How does a binder grip a surface crowded with negative charge? The site on this polymerase nucleotidyl transferase domain-containing protein spans a glutamate-rich helix, an acidic loop and strands bearing two aromatic side chains. Carboxylates are costly to pull out of water, so a binder must offer them partners while also finding nonpolar surface to cover. Nothing here rests on a binding measurement; every structure and effect is a prediction.

The target's sequence is: MTENFNLKQRVAREAANLLYFGAEKEYKQAKNKAAQILGTNFLPSNLEVAVELDKIAEEKEGPTRRNRLICMRKEALQVMKLLREYKPLLIGSVWRGTIKVGSDIDIAVYTDEPEEIIEVLRNNGINVLKSNWANVNKRGETLESFHIYAQTEAKHSLEIVARKMEDYGKKRKCETFGDEIRGLKIKELEKVLQDNATQQFTPQ

The starting nanobody's sequence is: DVQLVESGGGLVQPGGSLRLSCAASESIFKRYGMAWYRQGPGEQRELVAVIYRSGRIKYADSVKGRFTISRDNAKNMVYLLMSNLRPEDTAVYYCNRYLGGPWGQGTQVTVSS

Computed backbone of the complex, before any changes:
Amino acid sequence: MTENFNLKQRVAREAANLLYFGAEKEYKQAKNKAAQILGTNFLPSNLEVAVELDKIAEEKEGPTRRNRLICMRKEALQVMKLLREYKPLLIGSVWRGTIKVGSDIDIAVYTDEPEEIIEVLRNNGINVLKSNWANVNKRGETLESFHIYAQTEAKHSLEIVARKMEDYGKKRKCETFGDEIRGLKIKELEKVLQDNATQQFTPQ
Amino acid sequence: DVQLVESGGGLVQPGGSLRLSCAASESIFKRYGMAWYRQGPGEQRELVAVIYRSGRIKYADSVKGRFTISRDNAKNMVYLLMSNLRPEDTAVYYCNRYLGGPWGQGTQVTVSS
């Protein structure tokens, strides 16, 4: 028990280092390489790696991480208010409070007219860099979303994922944290910024 | 190949009608809203009409009530029916996915007595 726990935690930490410094980009590959480095076949869960990654980001980035999270959450709120008619939801690491250097602001919106999102952004001075459709084939279903890549005034990367209206309210499971991707709606994000602007949303 | 081919332009008298056509690749047509734009002499390119994938339509105020955009999903074709044409409608007309580029050569429409 204790030996396996310690070894599994060491693999999780090494995998997190590989992800943080960009030696690996995907959790599966990072875990496999970390296990190989440590001479073991024990693999941690994605959640265990994500917990270590958050610790590494805090250690490496220090006080500026807190200020950056608050800035990103405030910018996210501004964008979400422009998009209020599209049921915006703050998701990803800015929602969770687990940002690292290079993290994007991720916002989901719901519409059958995804080009309208680009219109709103451009009409409000937000620089749209590119956009494309993406499909995910999951359990025999193809889930379609339209991805818009933009840059905020503070030069943070912004990704808006437009989903069909029929998909609004569908529960989505996080492959990394294992929990439901609840996100934050406008009023919820306002409350977070008022009460505890660096509050984390993780299943720990 | 993601080519867009506009056709149907020409010389027409004020009050006349023309129908523009746009052939689009299946990959563009199936995934995007389609739009007509125009560029008059010495002017910037401006949006004329949009037909979204859903079938919803939007027109520029200057053409509302006179122009009709439509699409034929079986042929991957977009059309612009222009009625009651005015000299100020004179322009090169371009078709593209909505908010996209690059641009083709367009088709010239000239409204003149």

Numbering runs sequentially along each chain, without an antibody scheme. At the outset, the binder's Arg31, Arg53, Arg56 and Lys58 form salt bridges with target glutamates, while its Tyr32, Tyr52, Tyr98 and Leu99 rest against the surface. Each design is made from, and compared with, the best so far, called the baseline. All replacements are in the binder.

Problem. What happens when we change tyrosine 32 to leucine in CDR1 and leucine 99 to tryptophan in CDR3?

Solution. Computed binding goes down sharply. In the baseline, Tyr32 lies against the target's Trp133, and Leu99 against its Glu115 and Ile118. The new design has no reliable placement, so its contacts cannot be read. Losing one ring or squeezing in a larger one could each be responsible.

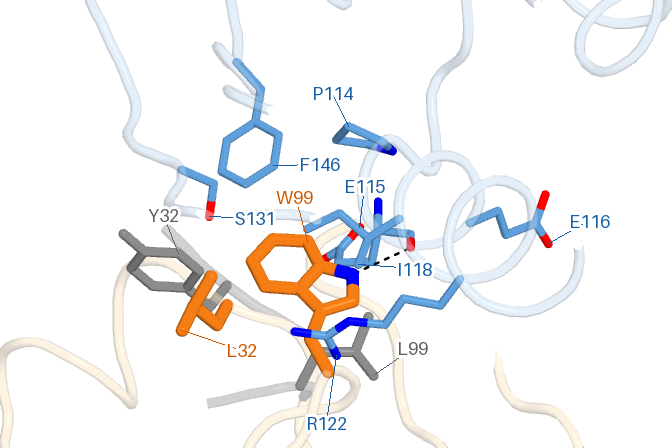
Tyrosine 32 to leucine and leucine 99 to tryptophan near the target's Glu115, Ile118 and Phe146, with old side chains gray, new ones orange and target residues blue. The close-ups each come from a single predicted structure, whose polar contacts are dashed; only those that persist from model to model count as bonds in the text.

Problem. Suppose we take glycine 33 to phenylalanine, in CDR1. How does the design fare?

Solution. It is far less likely to bind, by the model. Gly33 hydrogen-bonds through its backbone to the target's Glu115, and with phenylalanine no dependable complex emerges. A backbone that approaches so closely probably leaves too little room for a ring.

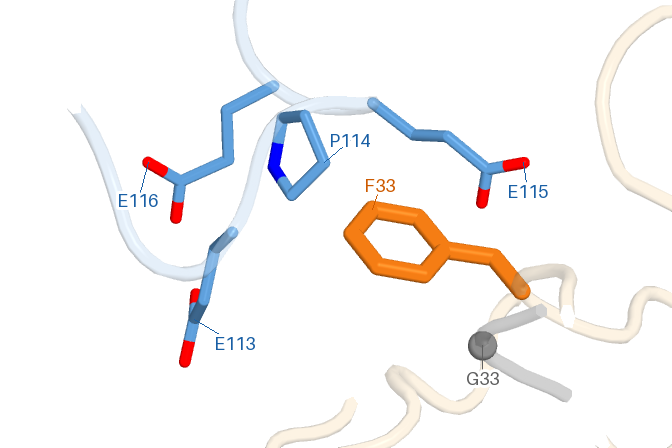
Glycine 33 to phenylalanine, with target residues Glu113 to Glu116.

Problem. What does changing leucine 99 to lysine do on this acidic surface?

Solution. It sends computed binding steeply down, and the binder's position becomes uncertain. Leu99 touches the target's Ile118 as well as Glu115. The likely lesson is that this spot calls for nonpolar contact, and nearby acids do not repay the cost of burying a charge.

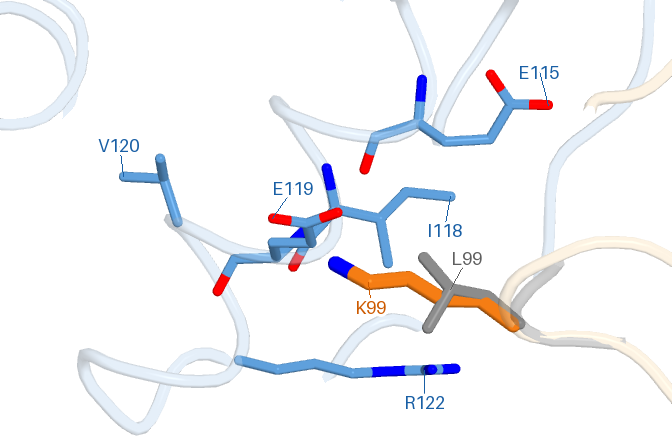
Leucine 99 to lysine, laid onto the earlier pose, beside the target's Glu115, Ile118, Glu119 and Arg122.

Problem. What follows from glycine 33 to histidine together with arginine 56 to tyrosine, in CDR2?

Solution. The model finds binding much less likely and settles on no clear arrangement. Arg56 forms salt bridges with the target's Glu113 and Glu116, which neutral tyrosine cannot reproduce. Histidine may also crowd the backbone bond to Glu115; we cannot separate the two effects.

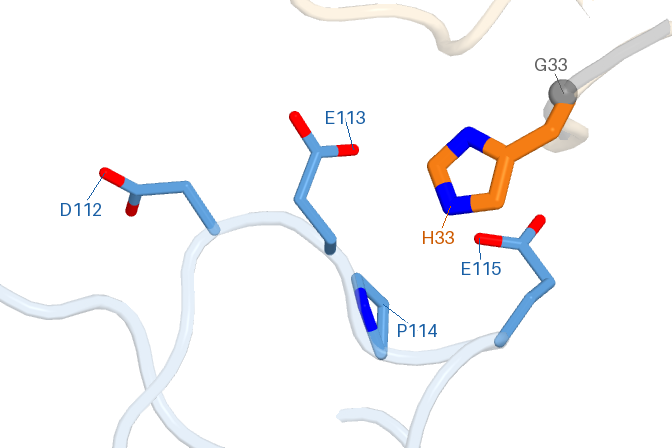
Glycine 33 to histidine, laid onto the earlier pose, with target residues Asp112 to Glu115.

Problem. Now consider tyrosine 52 to alanine and arginine 53 to tyrosine, both in CDR2. What do you expect?

Solution. Computed binding goes down, with no trustworthy pose. Tyr52 covers the target's Glu113 and Glu116 and hydrogen-bonds to Glu119, while Arg53 leans on Trp133 and pairs with Glu144. Alanine lacks the reach and tyrosine lacks the charge, so either may contribute.

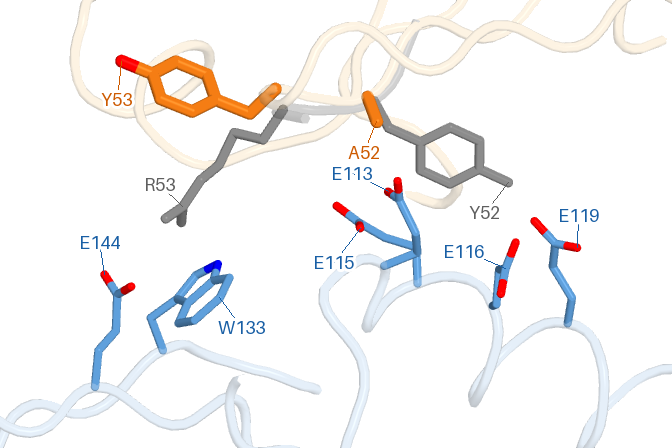
Tyrosine 52 to alanine and arginine 53 to tyrosine, laid onto the earlier pose, near the target's Glu113, Glu119, Trp133 and Glu144.

Problem. How does the model respond to serine 54 to glutamate, in CDR2?

Solution. The design becomes far less likely to bind. Ser54 hydrogen-bonds to the target's Glu113, next to Asp112. No firm complex is predicted with glutamate, plausibly because a hydrogen-bond donor gives way to a carboxylate facing two others.

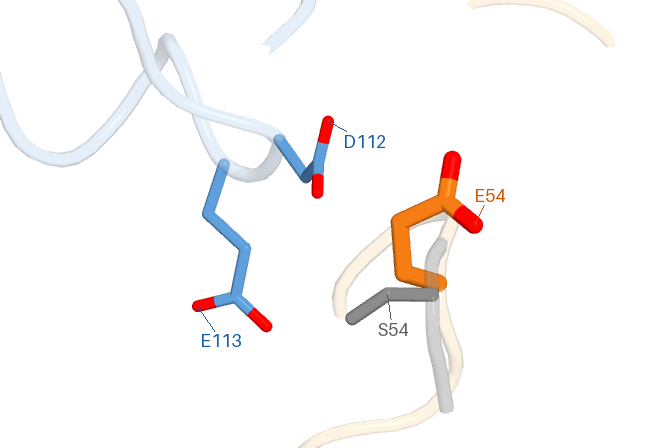
Serine 54 to glutamate, beside the target's Asp112 and Glu113.

Problem. Where does leucine 99 to phenylalanine take us?

Solution. Computed binding goes up. Phe99 keeps leucine's contacts with the target's Glu115 and Ile118 and extends to Glu119 and Arg122. A flat, uncharged ring seems to cover more of the helix, including the hydrocarbon stems of its charged residues. Elsewhere, the binder's Tyr32 and Arg97 gain hydrogen bonds to the target backbone at Trp133 and Ser131 respectively, while Tyr52 loses contact with Glu116. This design becomes the baseline.

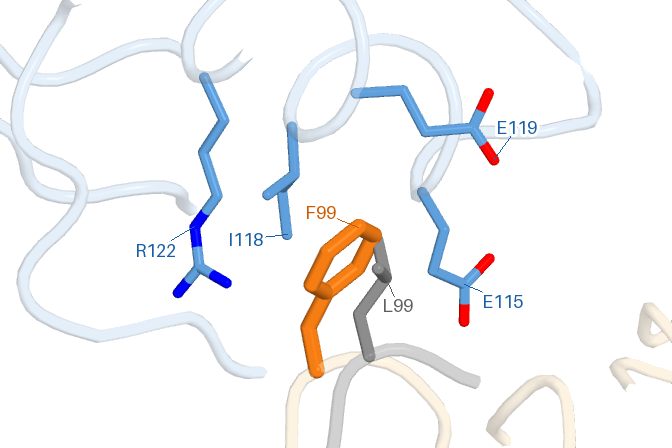
Leucine 99 to phenylalanine, with the target's Glu115, Ile118, Glu119 and Arg122.

Problem. What if we combine arginine 31 to lysine, in CDR1, with phenylalanine 99 to isoleucine?

Solution. This design is less likely to bind, by the model. Lys31 preserves arginine's contacts with the target's Trp133 and Glu144, but Ile99 reaches only Glu115 and Ile118. The binder's newly gained bonds to the target backbone disappear, as does Tyr52's bond to Glu119, although Tyr52 and Arg56 add packing on Glu116 and Glu113 respectively. The contacts point toward position 99, without isolating it.

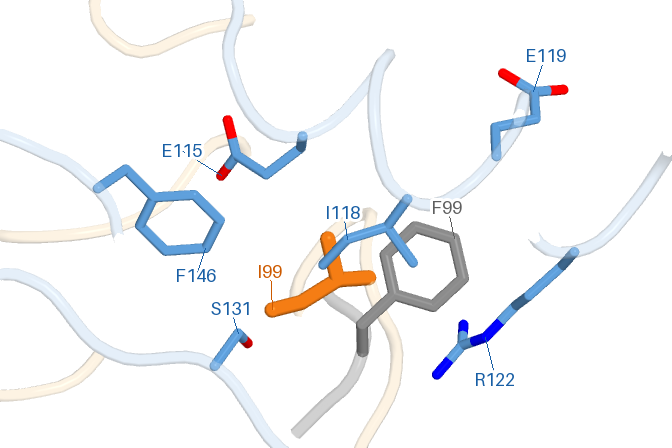
Phenylalanine 99 to isoleucine, with the target's Glu115, Ile118, Glu119 and Arg122.

Problem. And if arginine 31 to lysine comes with tyrosine 32 to glutamate?

Solution. A large fall in computed binding follows, leaving the pose unresolved. In the baseline, Tyr32 nestles against the target's Trp133 and Phe146 and bonds to the Trp133 backbone. Glutamate would bring charge to this aromatic patch, making it a likelier culprit than lysine, which keeps the positive charge that pairs with Glu144.

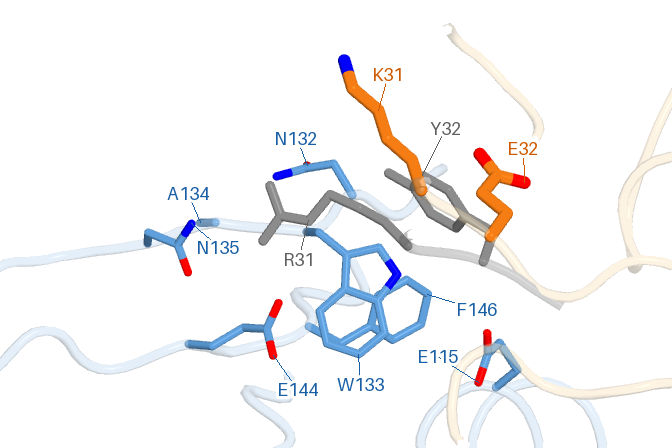
Arginine 31 to lysine and tyrosine 32 to glutamate, near the target's Trp133, Glu144 and Phe146.

Problem. What comes of tyrosine 32 to isoleucine plus phenylalanine 99 to valine?

Solution. Binding is much less likely in the model, which cannot place the nanobody with confidence. Both new side chains are hydrophobic, but short and branched. They probably cover less of the target's aromatic patch and helix than the rings do, and isoleucine has no hydroxyl to offer Trp133.

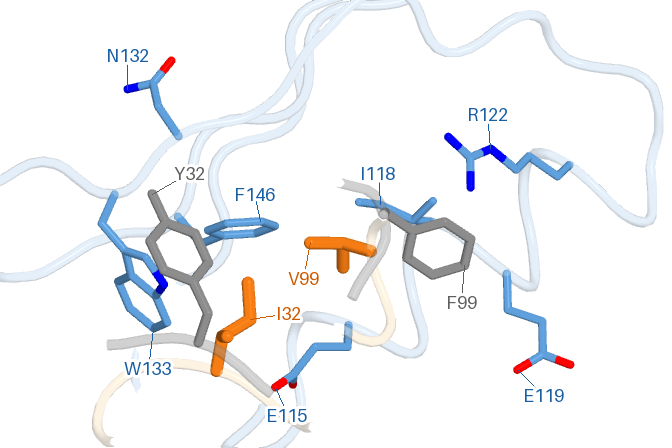
Tyrosine 32 to isoleucine and phenylalanine 99 to valine, near the target's Ile118, Arg122, Trp133 and Phe146.

Problem. Take glycine 33 to alanine, along with isoleucine 57 to threonine in CDR2. Which way does the prediction move?

Solution. The design is more likely to bind, by the model. Ala33 retains the backbone hydrogen bond to the target's Glu115 and now packs against that residue too, suggesting that a methyl group fits where a ring does not. Position 57 makes no lasting target contact before or after, though an indirect effect remains possible. Both replacements join the baseline.

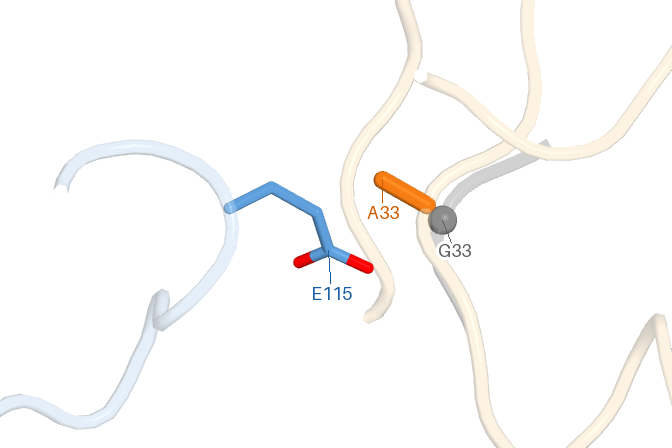
Glycine 33 to alanine, beside the target's Glu115.

Problem. What is the effect of tyrosine 52 to serine with phenylalanine 99 to leucine?

Solution. Down goes computed binding, by a wide margin, and no convincing complex remains. Serine has a hydroxyl but is probably too short to take over Tyr52's packing on the target's Glu113 and bond to Glu119. Leucine undoes an earlier predicted gain, so both replacements may share the blame.

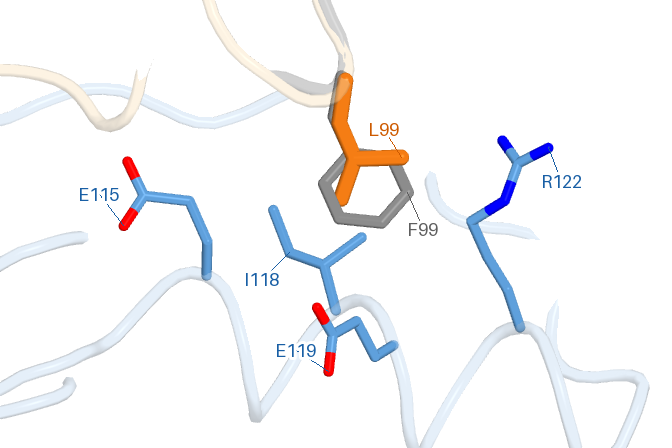
Phenylalanine 99 to leucine, laid onto the earlier pose, with the target's Glu115, Ile118, Glu119 and Arg122.

Problem. What about tyrosine 52 to glutamate on its own?

Solution. The model makes this design far less likely to bind and gives it no settled position. Tyr52 sits among the target's Glu113, Glu116 and Glu119. Glutamate removes the ring and adds a like charge, so lost packing and repulsion are both plausible causes.

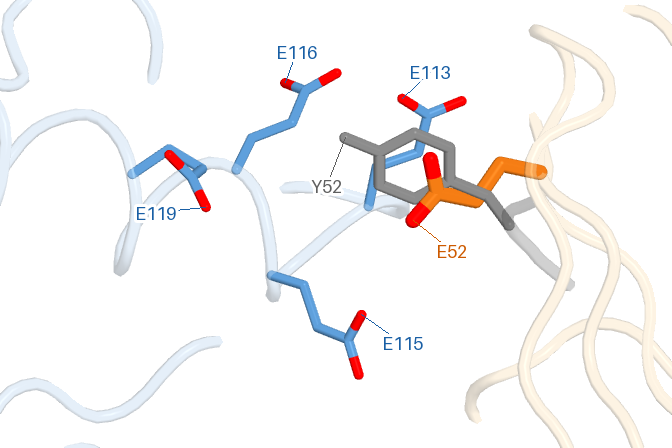
Tyrosine 52 to glutamate, among the target's Glu113, Glu115, Glu116 and Glu119.

Problem. How do alanine 33 to histidine and tyrosine 52 to lysine fare together?

Solution. Computed binding drops heavily, with the pose again in doubt. Lysine might suit the target's acids, but it gives up Tyr52's ring, and histidine may overfill the space where Ala33 meets Glu115. This pairing cannot tell us how lysine would do alone.

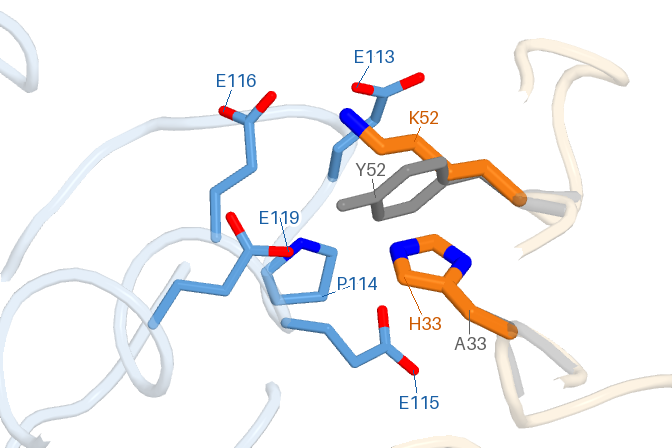
Alanine 33 to histidine and tyrosine 52 to lysine, laid onto the earlier pose, near the target's Glu113, Glu115 and Glu119.

Problem. What results from arginine 31 to lysine alongside serine 54 to tyrosine?

Solution. Computed binding rises. Lys31 keeps the contacts with the target's Trp133 and Glu144 and adds a hydrogen bond to Asn135. Tyr54 trades serine's bond to Glu113 for packing on Asp112, perhaps helped by a broad ring that carries no repelling charge. The binder's Tyr32 also reaches Asn132, Arg53 regains its salt bridge with Glu144, and Tyr52 recovers contact with Glu116 while losing its bond to Glu119. Neither replacement can take sole credit, and both are kept.

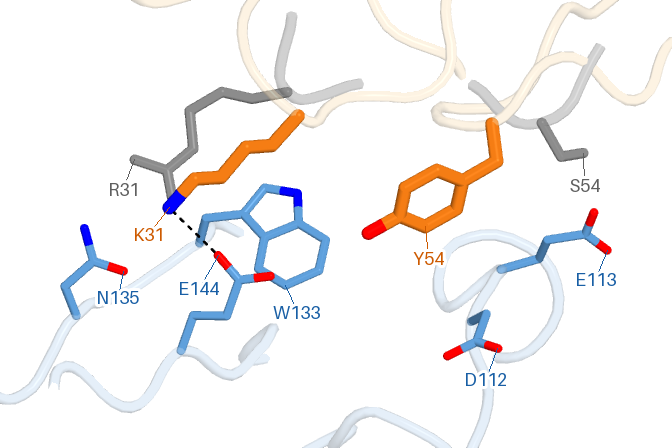
Arginine 31 to lysine and serine 54 to tyrosine, with the target's Asp112, Glu113, Trp133, Asn135 and Glu144.

That design is the best overall, carrying Lys31, Ala33, Tyr54, Thr57 and Phe99. The model is confident of its interface and finds it far more likely to bind than the starting nanobody.

Its sequence is: DVQLVESGGGLVQPGGSLRLSCAASESIFKKYAMAWYRQGPGEQRELVAVIYRYGRTKYADSVKGRFTISRDNAKNMVYLLMSNLRPEDTAVYYCNRYFGGPWGQGTQVTVSS

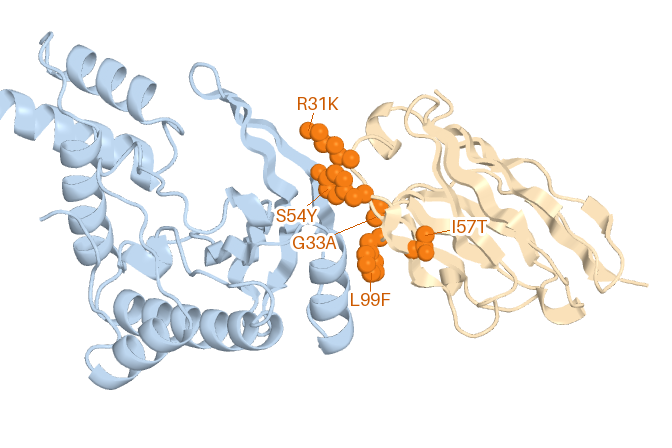
The final complex, with the target pale blue, the binder pale orange and side chains that differ from the start as orange spheres.

So what does this target want? The predictions favor positive side chains at binder positions 31 and 53 for the target's Glu144, at 56 for Glu113 and Glu116, and at 58 for Glu119. They also favor aromatic rings: Tyr32 on the target's Trp133 and Phe146, Tyr52 and Tyr54 along the acidic stretch, and Phe99 across the helix around Ile118. The binder's Arg97 and Tyr98 supply hydrogen bonds to Ser131 and Glu119, though they, like Lys58, are never varied. Position 33 does best small, with alanine against the target's Glu115.

The predictions disfavor a ring at binder position 33, glutamate at 52 or 54, and lysine at 99. Every design that gives up the tyrosine at 32 or 52 also fares worse, although most carry a second replacement. Even on so acidic a site, the model favors positive charge where it can meet a carboxylate, and well-fitted uncharged side chains in between.